# Mutating a helical minibinder against a bacterial alpha/beta hydrolase

The most distinctive residue of this site is a serine in a Gly-X-Ser-X-Gly motif, where alpha/beta hydrolases usually keep their nucleophile. The target was a bacterial protein of that superfamily, annotated as similar to hydrolases or acyltransferases, and the sequence used may be just one domain of it.

Target sequence: MPFDAATAHTLHTDHGPLHYYRAGTSGPAVVLLHGAMLDTAPLTWGRTLAALRDTCRLFAPDLPRHGGSRPWHGPTDQEGLEAVLATLLDHWELPRATVVGLSLGGAIAAGFAARHPERVDRLVLIAPGGMEGRRVAQGTTYLLLRAPLLLRLTTALFARAPRLLRATLAASLVDGARNPDFAEITALAEAEARATHAAGELILDDWQIHSYGWRRMRTDLRPLLSGITAPTLVVRGDKDTLVSLATVQEVAQRIPRAELVQVAEAGHLLPRDRPDEFHALLRGFLQKGHAHT

Starting binder, 81 residues: SEEIRRLRAGFREIYETSEDPASRAIARYALFLLDIYESPGNLPDEAKPNARLLRGKADPNNPDDRKETAELAKIFKLHMY

The predicted pose of the binder on its target:
């Protein structure tokens, strides 16, 4: 297991612990940022550390209030999470790095790369969040996210109803329960649901709570994208139902040095749906731009 | 409480008037949570698949329970963002 105790580390901050995994000893520095609900570094990046540790120095943090990064008392909105990335880069003594982000992690990566272009060598955005003015069921979702009682009840439900959690994960994977990693993914998500409930945290993720407005998203990073100077790879699974092709086409168009790749037969959790295809894309992208790092 | 009455009224209006199936599904879910919270013993498990599911008593051999699990899973998939 690439996510064992030997690879696990903790940075203690005034706001709480930042837990992370690292692997590899040489090559470009690559930071891997996971998504929102039920996610952790091992859940999204479980295959990726093993695949790339021979050629990269990999850093996979659990974001605040995920995995080992709890309890957390600092900000959890878009700018707060970008500040967490800056803190981690400083701790790792990385003046610059390649940043890879899935969904929520993509929003953090893109916002950070736009605001701190000098800190980002290359950028990889996998179905990035924060790139839409409206989402499905916008107003109704906003009302749910503004009801702390309902959020706490939902969190308790996921902690005690594993059939619902497993069905949710199966619906999120292109191969459903037949995904070779389904048992591992569900075990990690079940542990995360219990940890979230035990900590008094909210399963629908604080970044999402901060990001929704009544009629439109409060987090919309598209105006910032022209400030991203890093060579960028935008990746979407062709079966992704959360982030549309039109959305990632606009993201790639707004970023000056971007290319867009769709992966066939992959959904939103692309590094678990099609790990080999994803790793080949990432290796190719890192080799193209690898002059000096 | 007044907050619960406001929440119930808002989600009931959405459930009854919205043309968006995703909004209606979220509203239905929110209303069931409020029912269970206010009257935890009043909603019989056997009477409704959602009540059984929300109380951890869904029967995988019951087709209605499987359908409700799948429908709720679709709602929460929207939040695996």
């Amino acid at each position: 297991m690439p996510f064992d105790a030997a690879t696990a580390h903790t940075l203690h901050t005034d706001h709480g612990p930042l837990h992370y995994y690292r692997a590899g000893t040489s090559g470009p520095a690559v930071v891997l940022l996971h998504g929102a609900m039920l996610d952790t570094a091992p859940l999204t990046w479980g295959r990726t550390l093993a695949a790339l540790r021979d050629t990269c120095r990999l850093f996979a943090p659990d974001l605040p209030r995920h995995g080992g990064s709890r309890p957390w008392h600092g900000p959890t909105d878009q700018e707060g999470l970008e500040a967490v990335l800056a803190t981690l880069l400083d701790h790792w003594e990385l003046p610059r790095a390649t940043v890879v982000g899935l969904s929520l992690g993509g929003a953090i990566a893109a916002g950070f790369a736009a605001r701190h272009p000098e800190r980002v060598d290359r950028l990889v955005l996998i179905a990035p969040g924060g790139m839409e003015g409206r989402r499905v069921a916008q107003g109704t979702t906003y009302l749910l996210l503004r009801a702390p009682l309902l959020l706490r009840l939902t969190t308790a439900l996921f902690a005690r109803a594993p059939r619902l959690l497993r069905a949710t994960l199966a619906a999120s994977l292109v191969d459903g329960a037949r995904n070779p990693d389904f048992a591992e993914i569900t075990a990690l998500a079940e542990a995360e649901a219990r940890a979230t409930h035990a900590a008094g945290e909210l399963i629908l993720d604080d970044w999402q709570i901060h990001s929704y407005g009544w009629r439109r998203m409060r987090t919309d990073l598209r105006p910032l994208l022209s400030g991203i100077t890093a060579p960028t790879l935008v990746v979407r699974g062709d079966k992704d139902t959360l982030v549309s092709l039109a959305t990632v086409q606009e993201v790639a168009q707004r970023i000056p040095r971007a290319e867009l790749v769709q992966v066939a037969e992959a959904g939103h959790l692309l590094p678990r749906d099609r790990p080999d295809e994803f790793h080949a894309l990432l290796r190719g992208f890192l080799q193209k731009g690898h002059a000096h790092t | 409480s007044e907050e619960i009455r406001r929440l119930r009224a808002g989600f009931r209006e959405i459930y009854e008037t919205s043309e968006d199936p995703a909004s209606r599904a979220i509203a239905r879910y929110a209303l069931f949570l409020l029912d269970i919270y206010e009257s935890p013993g009043n909603l019989p498990d056997e009477a409704k698949p959602n009540a059984r599911l929300l109380r951890g008593k869904a029967d995988p051999n019951n087709p209605d329970d499987r359908k409700e699990t799948a429908e709720l899973a679709k709602i929460f998939k929207l939040h695996m963002y």

All structures and outcomes here came from computational prediction, so real binding may differ.

In the starting model, the binder's last residue, Tyr81, hydrogen-bonded through its backbone to that serine, target Ser103, while the binder's four helices lay against a leucine-rich surface. Each variant was made from, and compared with, the parent sequence, meaning the best design up to that point.

## Leu54Phe

Leu54Phe, in the binder's third helix, was predicted to strengthen binding and was carried forward. The leucine had rested against target Leu157 and made a backbone hydrogen bond to target Arg160. Phenylalanine kept the Leu157 contact and packed against Arg160 in place of that bond. An arginine offers a long hydrocarbon stem as well as a charge, so the broader ring probably covered this surface more fully.

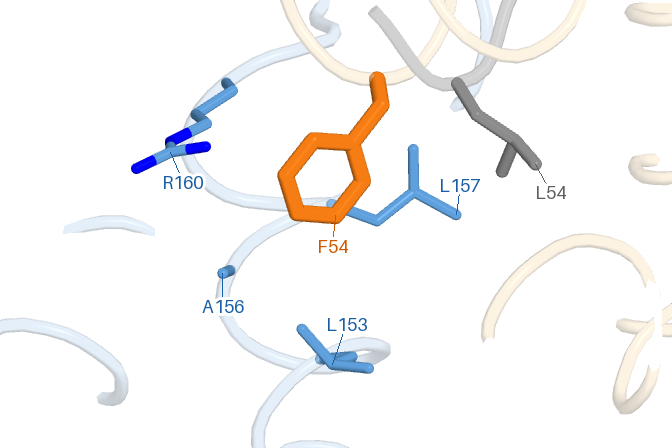
Leu54Phe, with the old side chain in gray, the new one in orange, and target Leu153, Ala156, Leu157 and Arg160 in blue. Here and below, any dashes link polar atoms that lie close in one sampled model; the description keeps to bonds found in a majority of the models.

## Ala22Glu and Ala30Asp

The second-helix pair Ala22Glu and Ala30Asp scored level with the parent sequence and was not kept. Both alanines had only grazed the target. Glu22 reached target Val136, and Asp30 met target Leu144 and Leu150, but binder Phe11 and Ile26 came away from Leu144 and binder Leu7 from target Ala147. Carboxylates are poor partners for aliphatic side chains, so the added contact may have been worth little.

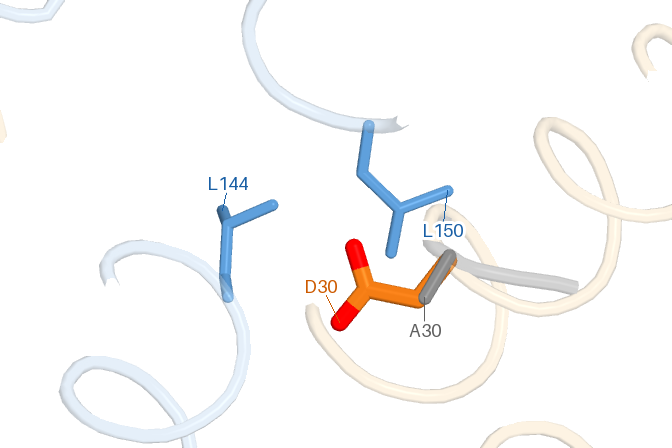
Ala30Asp beside target Leu144 and Leu150.

## Gly10Ala

Predicted binding was about the same with Gly10Ala, in the first helix, so the parent sequence stood. Neither residue made steady contact with the target. Alanine generally suits a helix better than glycine, and neighboring Phe11 picked up target Thr140, but no clear benefit followed.

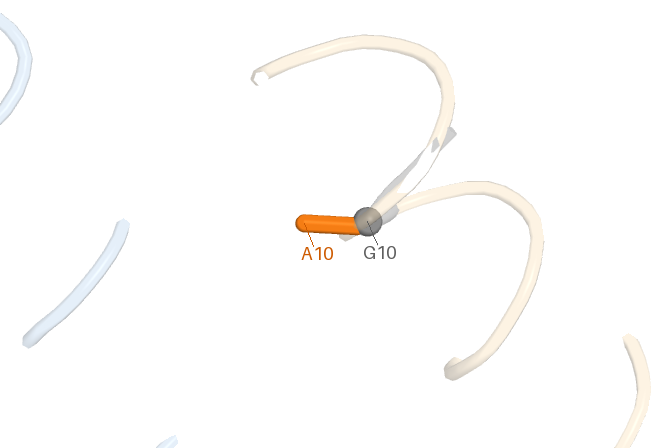
Gly10Ala, with no target residue near enough to draw.

## Tyr37Glu

Tyr37Glu, in the second helix, made no appreciable difference to predicted binding and was set aside. The tyrosine had spanned target Leu149 and Leu153, whereas glutamate touched only Leu149. The ring's contact with Leu153 was apparently dispensable here.

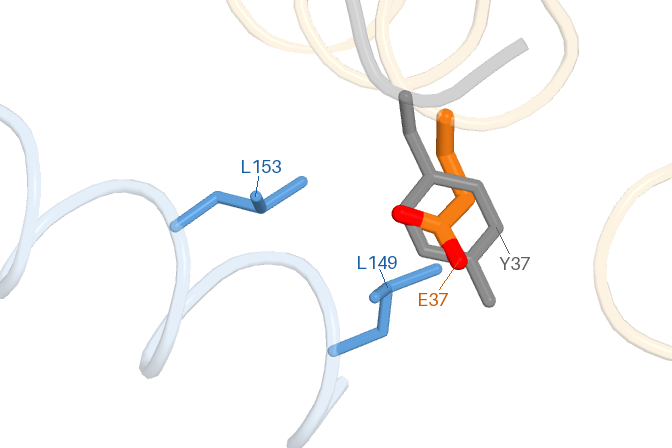
Tyr37Glu next to target Leu149 and Leu153.

## Leu78Gln and His79Phe

With Leu78Gln and His79Phe in the fourth helix, the variant was predicted to bind better and became the parent sequence. His79 had leaned on target Thr141. Phe79 kept that contact, added packing against target Met37, Leu204 and Gln208, and hydrogen-bonded through its backbone to Gln208 and the Met37 backbone. A largely nonpolar pocket plausibly suited phenylalanine better than the more polar histidine.

Binder Leu78 had only brushed target Arg135 and Leu242, while Gln78 formed a backbone hydrogen bond to Arg135. Because the mutations arrived together, this variant could not assign the gain to either.

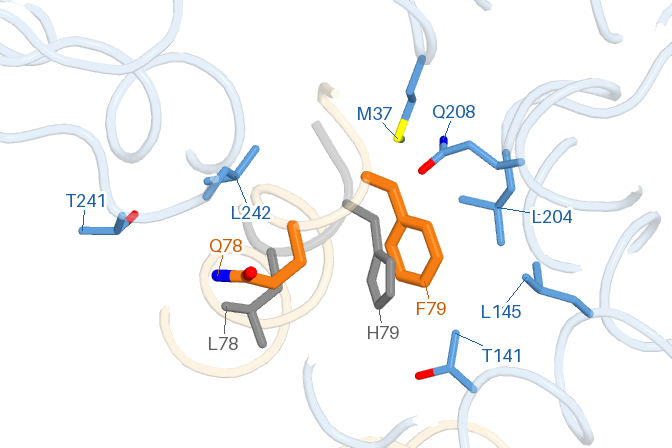
His79Phe and Leu78Gln among target Met37, Thr141, Leu145, Leu204, Gln208, Thr241 and Leu242.

## Leu53Phe

Leu53Phe, in the third helix, was predicted to weaken binding and was dropped. Leucine had sat against target Leu164, but phenylalanine merely skimmed Leu157, Ala161 and Leu164. Binder Gln78 also lost its bond to target Arg135, although binder Met80 gained a backbone bond to target His268. The rigid ring seemingly could not settle where leucine had, even though the same substitution had helped one position along.

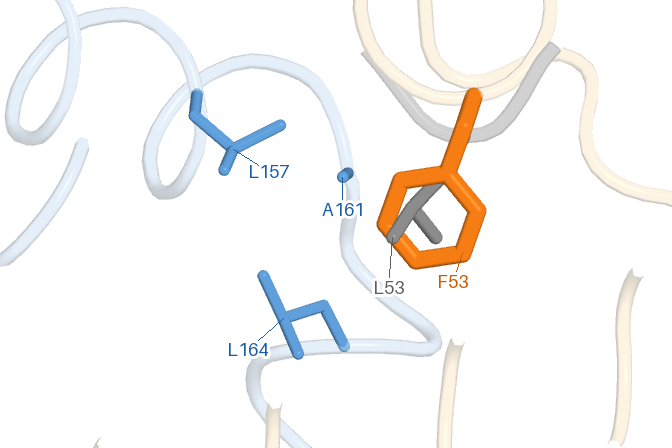
Leu53Phe near target Leu157, Ala161 and Leu164.

## Tyr37Glu on the Gln78/Phe79 parent

Made in the updated parent sequence, Tyr37Glu again scored about the same and was not adopted. As before, glutamate held on to target Leu149 and let go of Leu153. The changes in the fourth helix had evidently not made this position more sensitive.

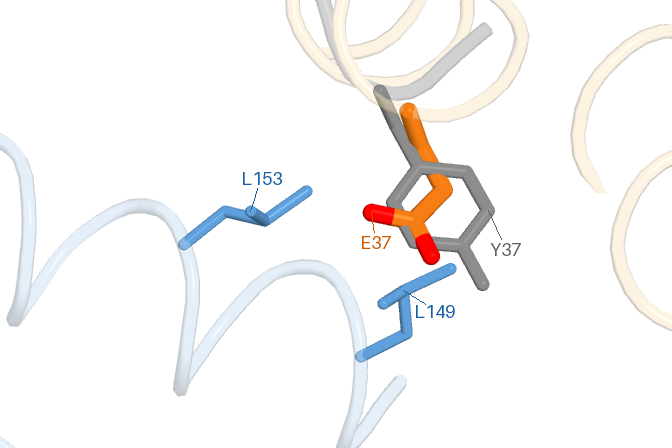
Tyr37Glu with target Leu149 and Leu153.

## Tyr29Arg and Phe79Arg

Combining Tyr29Arg in the second helix with Phe79Arg in the fourth made predicted binding far weaker, and the pair was discarded. Tyr29 had hydrogen-bonded to target Thr154 and packed against Thr154 and Leu157, while Arg29 hardly reached even Leu144. Arg79 lost the pocket around target Met37, Thr141, Leu204 and Gln208, making only a backbone bond to Arg135.

Other contacts rearranged too, with binder Leu72 leaving target Leu164 and binder Phe76 trading target Met37 and Leu204 for Leu157. Burying charge against mostly nonpolar surfaces is costly and probably displaced the binder, though each arginine's share remained unknown.

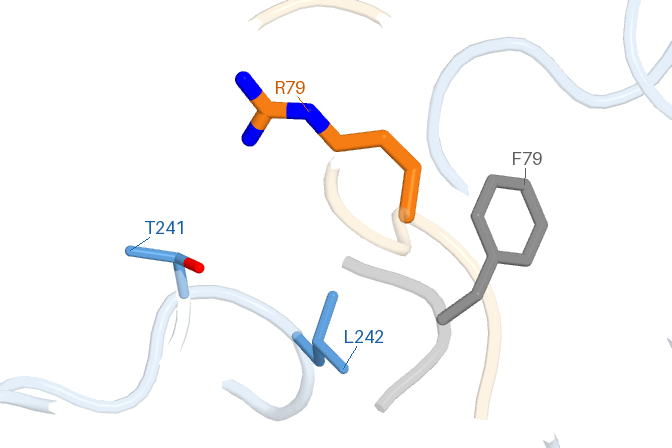
Phe79Arg near target Thr241 and Leu242, with the old binder laid onto the new pose.

## Gly10Ala on the Gln78/Phe79 parent

Gly10Ala in this background left predicted binding essentially unchanged, and glycine stayed. Position 10 still had no lasting contact with the target. Binder Tyr37 slipped off target Leu153 at no evident cost, in keeping with the Tyr37Glu results.

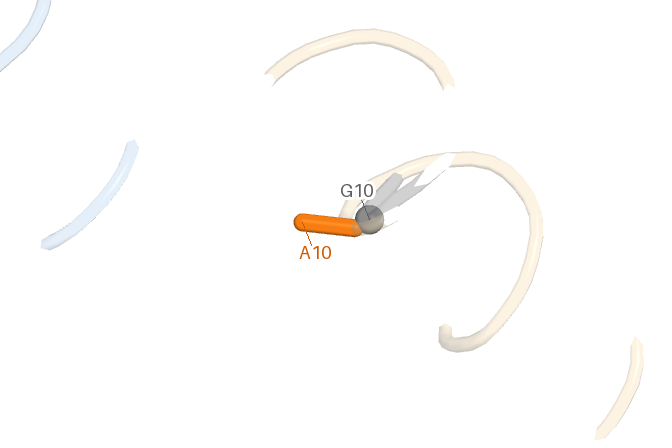
Gly10Ala, with no target residue within drawing distance.

## Ala27Met

The second-helix variant Ala27Met scored on a par with the parent sequence and was not retained. Methionine packed against target Thr140, which alanine had scarcely reached, and some contacts appeared elsewhere. Meanwhile binder Phe11 lost target Leu143 and Leu144, and binder Leu7 lost target Ala147. The longer side chain may simply have exchanged first-helix packing for other contacts.

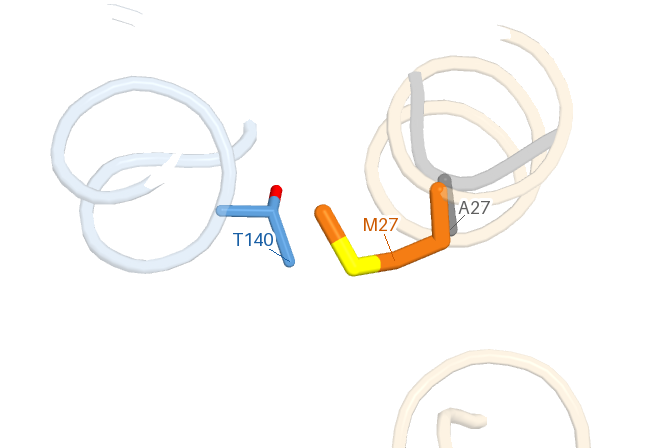
Ala27Met beside target Thr140.

## Ser23Ala and Gln78Leu

Ser23Ala in the second helix, together with the reversion Gln78Leu, was predicted to bind about as well as the parent sequence, which remained in place. Ala23 gave up the serine's hydrogen bond to target Thr140. Leu78 packed against target Val136 and kept the backbone bond to Arg135, so that bond did not require glutamine. Unless the two mutations offset each other, neither side chain was critical, which pointed to Phe79 as the likelier source of the earlier paired gain.

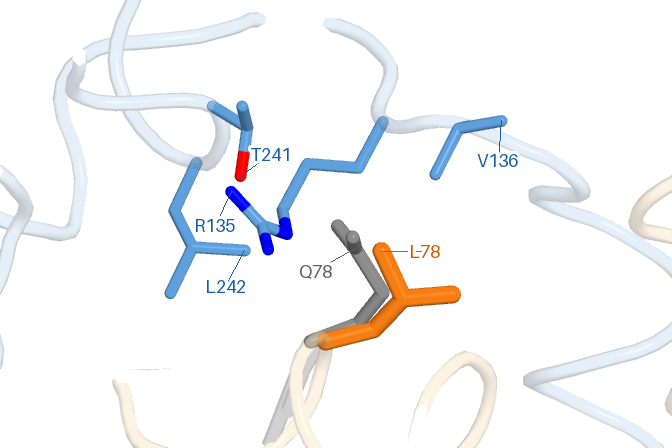
Gln78Leu with target Arg135, Val136, Thr241 and Leu242.

## Phe79Leu

On its own, Phe79Leu scored below the parent sequence and was rejected. Leucine retained target Leu204 and the backbone bond to Gln208, but lost the packing against Met37, Thr141 and Gln208 and the backbone bond to Met37. Nearby binder residues Leu72, Phe76 and Gln78 lost contacts as well. Hydrophobicity alone was apparently insufficient. Taken with the histidine and arginine results, this suggested a pocket suited to a large, nonpolar ring.

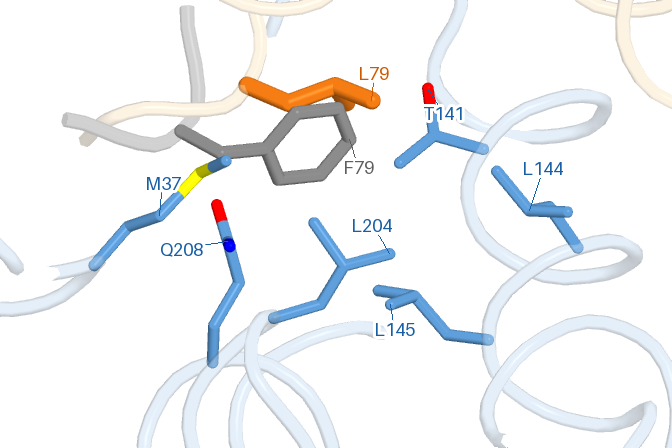
Phe79Leu among target Met37, Thr141, Leu144, Leu145, Leu204 and Gln208.

## Ala30Ser

Ala30Ser, in the second helix, had no clear effect on predicted binding, so alanine was kept. Serine lay at the fringe of target Leu144 and Leu150, much as alanine had at Leu150. Aspartate had also been tolerated there as part of a pair, so the position appeared to contribute little.

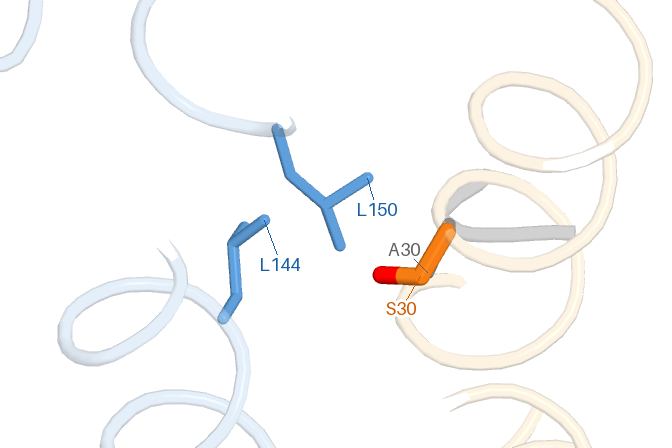
Ala30Ser near target Leu144 and Leu150.

## Phe32His

Predicted binding was stronger with Phe32His, in the second helix, and the mutation joined the parent sequence. Neither side chain touched the target consistently. Binder Phe54 gained target Ala156, while binder Tyr29 stopped packing against target Thr154, keeping its hydrogen bond, and binder Phe76 lost target Met37. These contacts did not explain the gain, although a small adjustment between the binder's helices was one possibility.

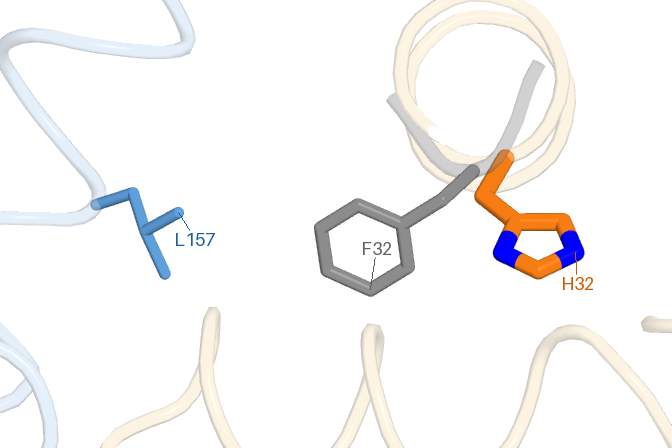
Phe32His with target Leu157.

## Tyr37Glu and Phe54Leu

A variant carrying Tyr37Glu and the reversion Phe54Leu was predicted to bind worse and was not carried forward. This time Glu37 kept target Leu153 and lost Leu149. Phe54 had covered target Leu153, Ala156, Leu157 and Arg160, whereas leucine fell back to Leu157 and a backbone bond with Arg160. Since Tyr37Glu alone had been neutral twice and Leu54Phe alone had helped, losing the ring at position 54 was the more probable cause.

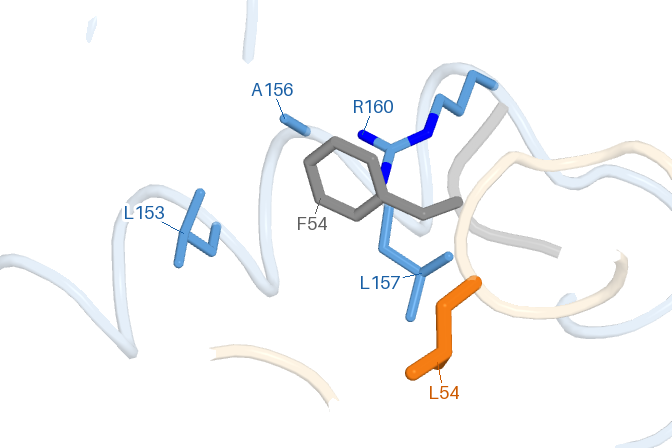
Phe54Leu against target Leu153, Ala156, Leu157 and Arg160.

## The resulting design

The best design overall was the Phe32His variant, which also carried Leu54Phe, Leu78Gln and His79Phe. It scored far above the starting binder, and its interface was predicted with confidence.

Final sequence: SEEIRRLRAGFREIYETSEDPASRAIARYALHLLDIYESPGNLPDEAKPNARLFRGKADPNNPDDRKETAELAKIFKQFMY

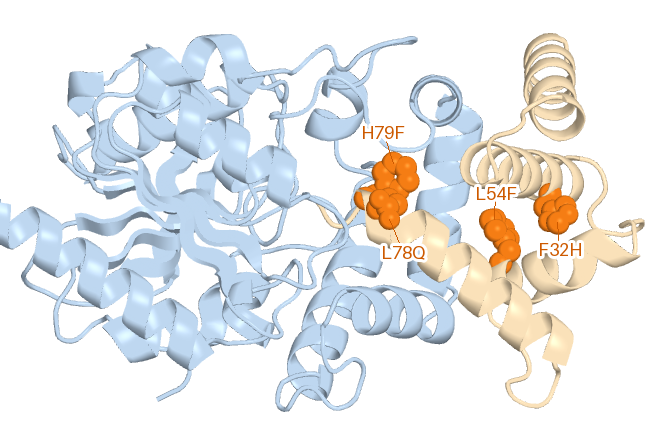
The whole final complex, with the target in pale blue, the binder in pale orange, and the side chains that differ from the start as orange spheres.

## What this target wants from a binder

The predictions favor phenylalanine at two binder positions: 54, across target Leu153, Ala156, Leu157 and Arg160, and 79, in the pocket of target Met37, Thr141, Leu145, Leu204 and Gln208. Leucine scored lower at both. They also favor leucine over phenylalanine at 53 and, for unclear reasons, histidine over phenylalanine at 32.

Much of the remaining modelled interface was nonpolar, with binder Phe11, Ile26, Leu33 and Phe76 on the target's helices, Met80 against target Met37 and Leu38, and Tyr81 beside target Ser103. These were never mutated, so their importance is inferred from contacts. Binder Tyr29 supplied a ring for target Leu157 and a hydrogen bond for Thr154, but was never changed alone.

Binder positions 10, 22, 23, 27, 30, 37 and 78 accepted substitutions, some only in pairs, without a clear effect of their own. Above all, the predictions argue against replacing the rings at 29 and 79 together with arginine, and they favor uncharged side chains shaped to fit the target's nonpolar pockets.